# A nanobody against a DUF2789 domain protein

A lysine stands out on this binding site, its charged tip next to a patch of hydrophobic helical side chains. The target is a DUF2789 domain-containing protein from Betaproteobacteria, possibly a single domain of it, and the binder is a 123-residue nanobody. All structures and binding changes here were computed by a model, not measured.

Target sequence: MDTGKHQLEQLFAQLGLDNDVTAIKVFLARHWLEPGQALPEAAFWNPAQADFLRQALASDAEWAEAVDELAVLLSQK

Starting nanobody: QVQLQESGGGLVQAGGSLRLSCTTSGLTAINFEISWFRQAPGEEREFVGAIDNYFDTTDYADSVKGRFTISRDNAKNTFYLQMNSLKTEDTAVYYCAAVEGGTVLDESDVDYWGQGTQVTVSS

Backbone model:
């Protein structure tokens, strides 16, 4: 299994986002989940991004770890 | 409660070196950024550099690139600012700062400040 940081970069690319570390850090600084909010429910996703995240959480073992990590990182604030 | 304590400041000759320490306690986020700022008399506080604990990336102000290095010792919850080739213009109070769950985009993003430590570079 790849490291979580590399998988996060790949997840950002899959979502169509800038995936260099600086861009990821800026994204994390500007977005957060509300208490109890599931990752795909956040308003800052477009519909395709939200759908991908839902499917990854439900059944995609390849992406599940990276998606869970993203949710944790967005829940720190 | 989060606490940041700077140490290592003092008087040094131009061209010399000095290492500042920032000892942290109470940080609970898995990602946080430790940064150094400085303020000379009569000037605004300016960014010096930062280290991100999660991505292990560093960033530096242009005025200090190549001379200053930020590092960490996770076993001691301590971050260092190694200052080499010091100039009189580096004279300032140096502050350790932290943000949890993000990165410093500007000074107003800082969650916690240390008390500051004086660095004086004599010619």
């Amino acid at each position: 299994m790849d490291t979580g940081k590399h998988q996060l970069e790949q997840l950002f690319a899959q979502l169509g986002l800038d995936n260099d570390v600086t861009a990821i850090k800026v994204f994390l600084a500007r977005h957060w989940l509300e208490p109890g909010q599931a990752l795909p429910e956040a308003a800052f996703w477009n519909p395709a991004q939200a759908d991908f995240l839902r499917q990854a959480l439900a059944s995609d073992a390849e992406w599940a770890e990276a998606v869970d990590e993203l949710a944790v990182l967005l829940s720190q604030k | 409660q989060v606490q940041l304590q700077e140490s290592g400041g003092g008087l040094v000759q131009a061209g010399g070196s000095l290492r500042l320490s920032c000892t942290t306690s109470g940080l609970t986020a898995i990602n946080f950024e430790i940064s150094w700022f400085r303020q000379a008399p009569g000037e605004e506080r300016e960014f010096v550099g930062a280290i991100d604990n999660y991505f292990d990336t560093t960033d530096y102000a242009d005025s200090v690139k190549g001379r200053f290095t930020i590092s960490r010792d996770n076993a001691k919850n301590t971050f260092y600012l190694q200052m080499n080739s010091l100039k009189t213009e580096d004279t300032a109070v140096y502050y350790c700062a932290a943000v949890e769950g993000g990165t410093v985009l500007d000074e107003s993003d800082v969650d916690y400040w240390g008390q500051g430590t004086q660095v004086t570079v004599s010619s």

Residues are numbered sequentially along each chain, not by an antibody scheme. That lysine, target K25, initially met binder E33, D52, F55, T57 and T103.

## The CDR loops around target K25 and L73

The first mutant combined A29S, N31Y and T103L, at binder positions that lay against target Q76, L73 and K25, respectively. It ranked lower than the starting design. S29 hydrogen-bonded to Q76, Y31 turned to K25, and L103 touched K25 and V26. Binder F55 traded target L28 for K5, and binder L105 left target R30. The lost packing may have outweighed the gains.

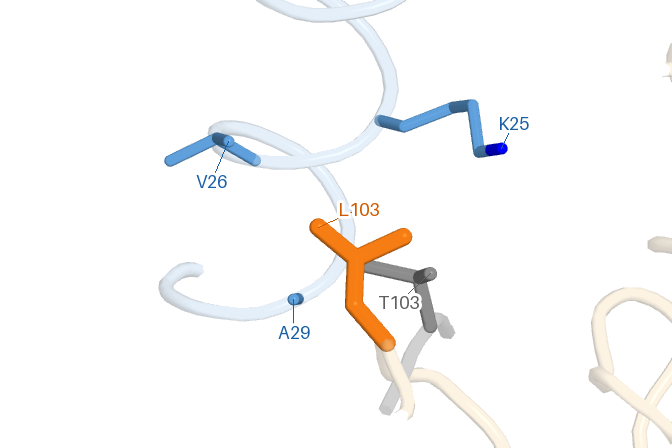
T103L near target K25, V26 and A29, with the old side chain gray, the new one orange and target residues blue. Only one of the repeated predictions is pictured each time, with dashes for its possible hydrogen bonds; some don't hold up in repeat predictions, and the text doesn't count them.

Y54L, G102L and L105H came next. Y54 had packed against target E69 and L73 and hydrogen-bonded to E69, G102 grazed target A29, and L105 met R30. Predicted affinity fell sharply, and the model found no reliable pose. Leucine lacks tyrosine's ring and hydroxyl, although any of the three mutations could have contributed.

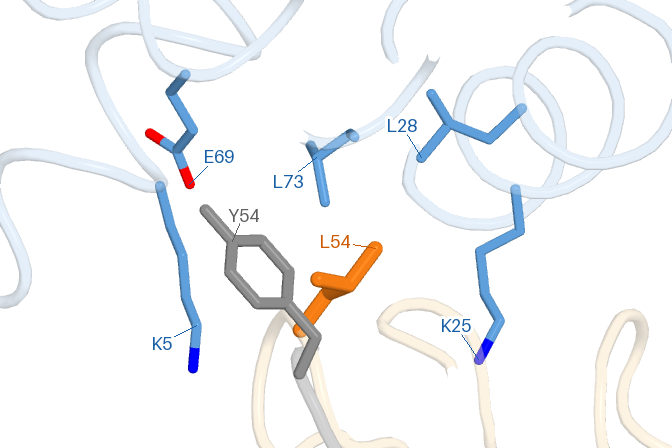
Y54L with target K5, K25, L28, E69 and L73.

## The hydrophobic patch under binder F55

F55 rested on target L8, V21, I24, K25 and L28, while V99 only brushed K77. With F55N and V99R, the mutant scored far below the start and could not be placed confidently. A small polar amide probably covered that patch poorly, and arginine may have repelled K77.

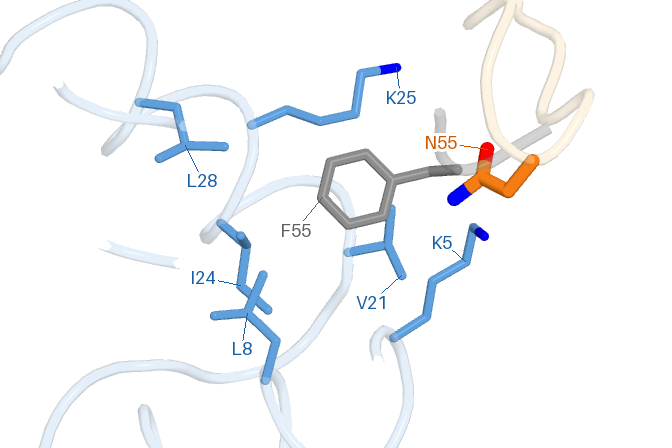
F55N, laid onto the earlier design's pose, with target K5, L8, V21, I24, K25 and L28.

F55W enlarged the same ring, alongside T103Q at a position touching target K25. This pair ranked lower than the start. W55 kept its other partners but lost L8, Q103 stayed on K25, and binder L105 lost R30. Tryptophan may have fitted less neatly, though its effect was not separated from glutamine's.

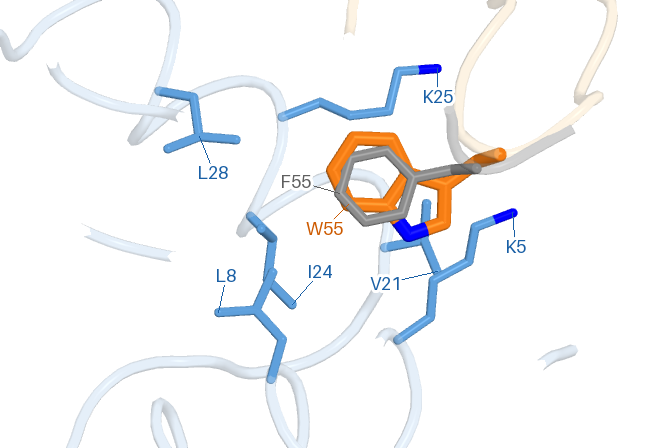
F55W with target K5, L8, V21, I24, K25 and L28.

## CDR1 and CDR2 beside target L73 and E69

N31R alone replaced an asparagine that leaned on target L73. Predicted affinity rose, making this the best design so far. R31 still touched L73, perhaps helped by its longer aliphatic stem. Target L8 passed from binder F55 to Y54, while binder I30 lost its backbone hydrogen bond to Q76 and E33 its salt bridge to K25. These shifts did not clearly explain the gain.

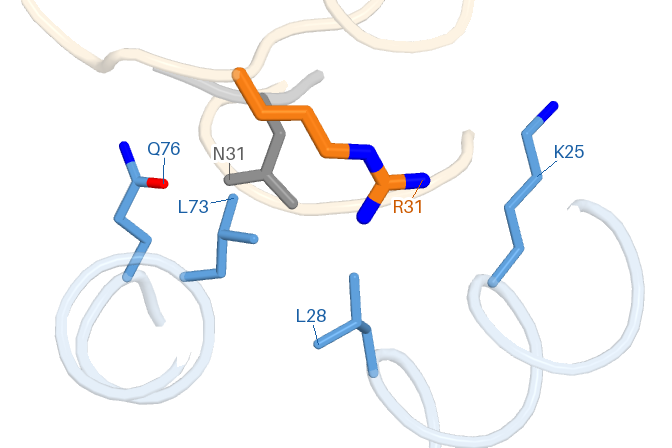
N31R with target K25, L28, L73 and Q76.

On that background, Y54F removed the hydroxyl from a ring that contacted target K5, L8, E69 and L73 and hydrogen-bonded to E69. The mutant scored below the N31R design. F54 retained all that packing and added G4, so the missing hydrogen bond was the likely cost.

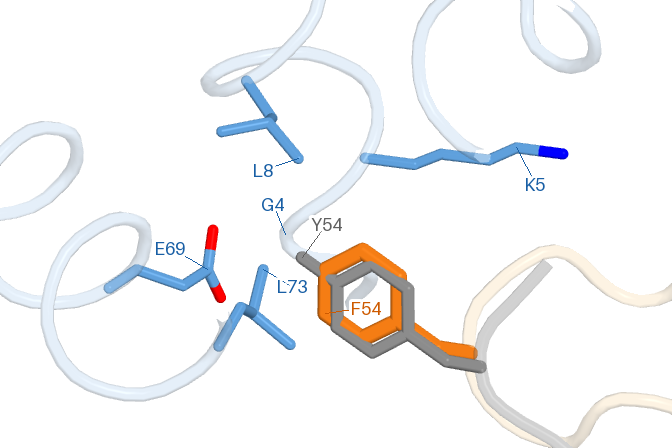
Y54F with target G4, K5, L8, E69 and L73.

Y54H changed the same tyrosine, together with D56V at a position with no lasting target contact. The result ranked much lower than the best design so far, and its pose was uncertain. Histidine may have been too short to span L73 and E69, but valine could also have disturbed the loop.

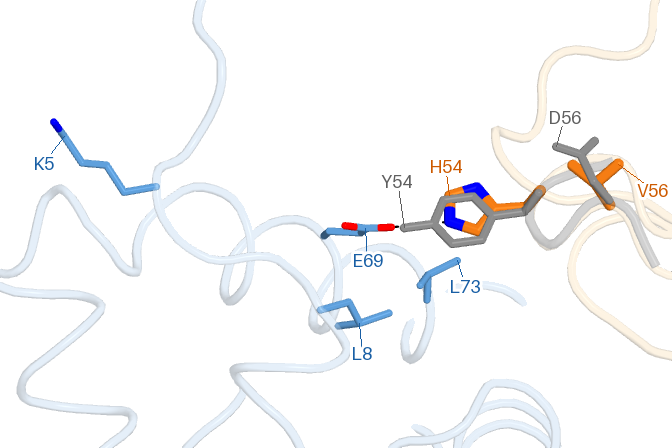
Y54H and D56V with target K5, L8, E69 and L73.

Another mutant joined Y54F, at the E69 contact, with A29V and D56Y. A29 had only skimmed target Q76, and D56 had no regular partner. Predicted affinity fell. V29 remained marginal, Y56 reached target T3, and F54 gained G4 while ceding L8 to binder F55. The extra packing apparently did not compensate for losing the E69 hydrogen bond.

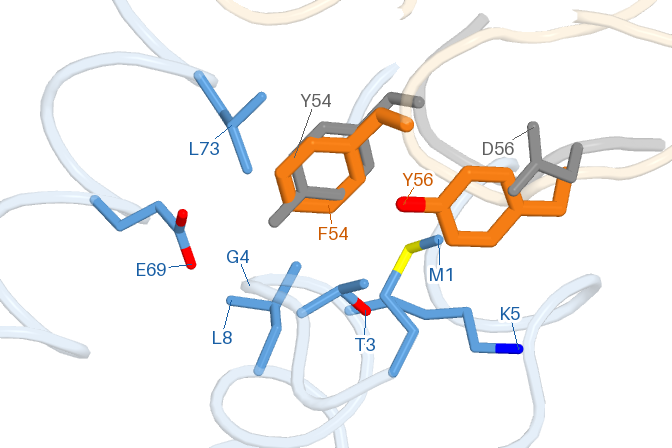
Y54F and D56Y with target M1, T3, G4, K5, L8, E69 and L73.

## CDR2 between target K25 and E69

D52Q lengthened and neutralized an aspartate that made only glancing contact with target K25. It scored far below the N31R design, with no dependable pose. So faint a contact did not explain the drop, and D52 may instead have supported the shape of CDR2.

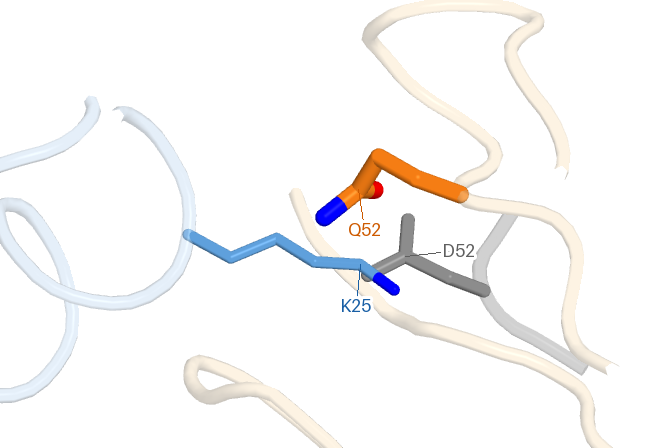
D52Q beside target K25.

F55N was then paired with D109N. F55 now covered target V21, I24, K25 and L28, and D109 just reached K77. Predicted affinity fell steeply, and the binder had no settled placement. This second result with N55, under a different companion mutation, pointed toward loss of the hydrophobic ring as the cause.

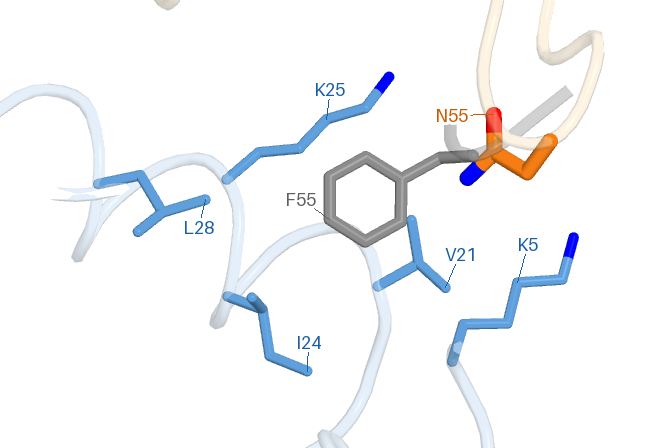
F55N, superposed on the earlier design's pose, with target K5, V21, I24, K25 and L28.

D52E kept the negative charge near target K25 and added one methylene. The mutant ranked far lower than the best design so far and yielded no trustworthy pose. Charge alone was therefore insufficient, and both substitutions here suggested a need for aspartate's short geometry.

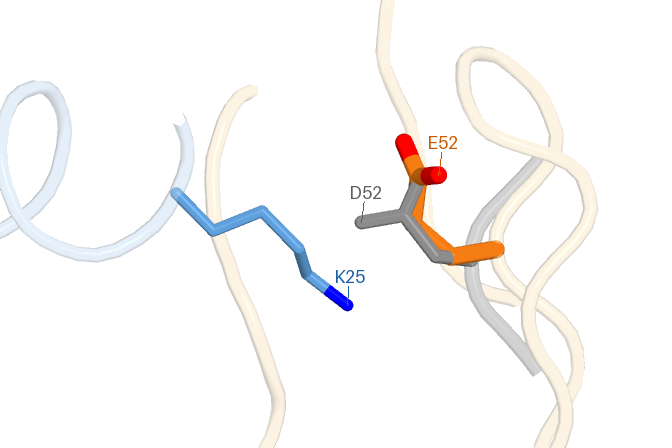
D52E beside target K25.

Y54L was combined with E100L, replacing the tyrosine bonded to target E69 and a glutamate at the fringe of K77. The pair scored far below the N31R design and could not be positioned reliably. As in the earlier L54 mutant, losing both ring and hydroxyl was a plausible cause.

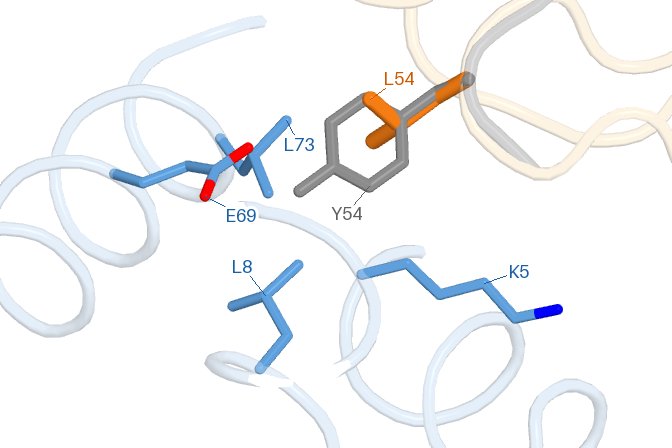
Y54L with target K5, L8, E69 and L73.

I30W and Y54K altered two residues that shared target E69 and L73, with I30 also touching V72. Predicted affinity fell a long way, leaving the pose unresolved. Lysine could in principle pair with E69 but offers no flat packing face, and tryptophan may have crowded the helix.

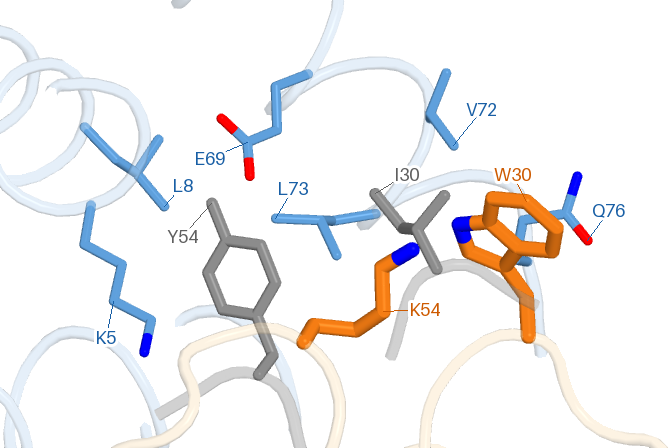
Y54K and I30W with target K5, L8, E69, V72, L73 and Q76.

## The edge at the target's C terminus

A29S, I30M and E33V all fell in CDR1. A29 grazed target Q76, I30 lay on E69, V72 and L73, and E33 no longer had a steady partner. This mutant ranked higher than the N31R design and replaced it. All three positions kept their contact patterns, while binder Y54 lost packing on E69 but retained the hydrogen bond. Flexible methionine may have suited the helix surface, but the contacts singled out no mutation.

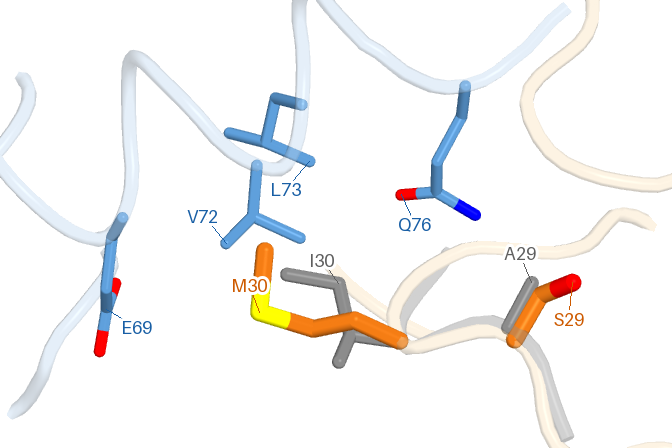
I30M and A29S with target E69, V72, L73 and Q76.

In CDR3, E100D shortened a residue that brushed target K77, and V104F enlarged one with no consistent contact. The mutant scored above the best design so far, and both mutations were carried forward. D100 lightly touched Q76 and K77, and F104 still had no steady partner. Binder T103 gained a hydrogen bond to the K77 backbone, suggesting an indirect benefit through loop shape.

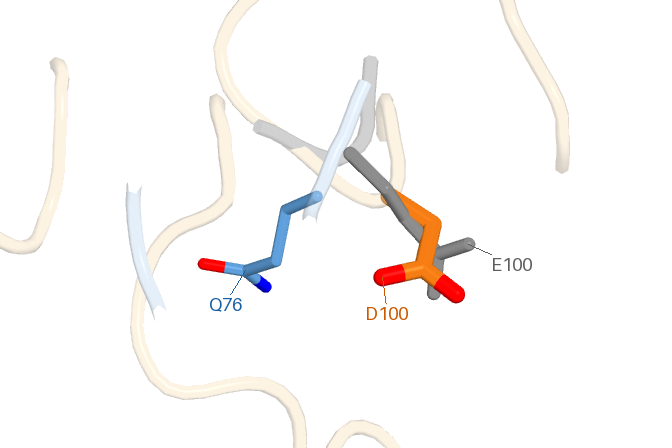
E100D near target Q76.

## Binder R31 and the aromatic pair

R31S, Y54F and F55K were made together. R31 had packed on target L73 with a backbone hydrogen bond to Q76. Y54 touched L8 and L73 and bonded to E69, while F55 covered K5, L8, V21, I24, K25 and L28. Predicted affinity fell heavily, and no convincing pose emerged. Beyond the cost already seen for Y54F, the mutant probably suffered from placing a positive charge on a hydrophobic patch flanked by lysines.

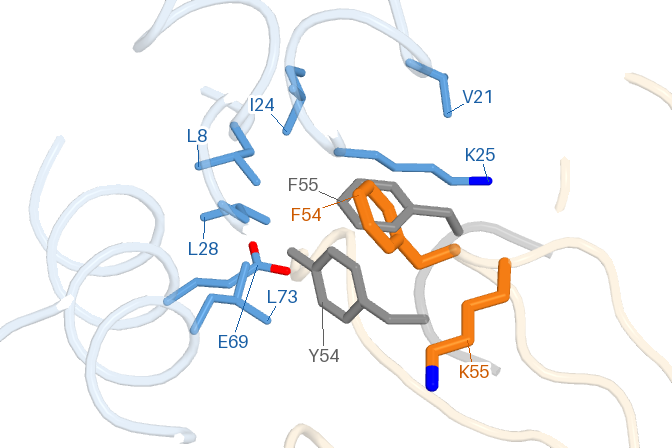
Y54F and F55K with target L8, V21, I24, K25, L28, E69 and L73.

## The whole interface

The best design overall carried A29S, I30M, N31R, E33V, E100D and V104F. It ranked far higher than the start, with moderate confidence in its predicted interface.

Final nanobody: QVQLQESGGGLVQAGGSLRLSCTTSGLTSMRFVISWFRQAPGEEREFVGAIDNYFDTTDYADSVKGRFTISRDNAKNTFYLQMNSLKTEDTAVYYCAAVDGGTFLDESDVDYWGQGTQVTVSS

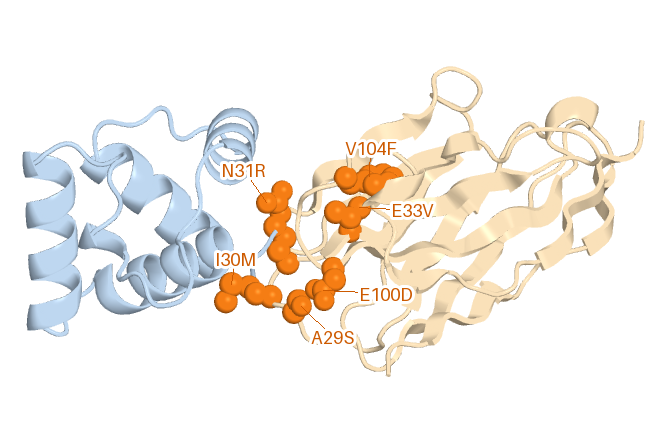
The final complex, with the target pale blue, the binder pale orange and side chains that differ from the start as orange spheres.

## What the target wants from a binder

The predictions favored two aromatics in CDR2: phenylalanine at binder position 55 for the patch of target L8, V21, I24 and L28, and tyrosine at 54 to cover L73 and hydrogen-bond to E69. In CDR1, they favored arginine at 31 against L73 and accommodated hydrophobic methionine at 30 across V72 and L73. Binder T57 and T103 supplied hydrogen bonds to target K25 and the K77 backbone, whereas the initial salt bridge to K25 was dispensable.

The predictions argued against removing the hydroxyl at 54 or lengthening D52, despite its faint contact. Non-aromatic residues at 54 and polar or charged ones at 55 also looked best avoided, though these were only tried alongside other mutations.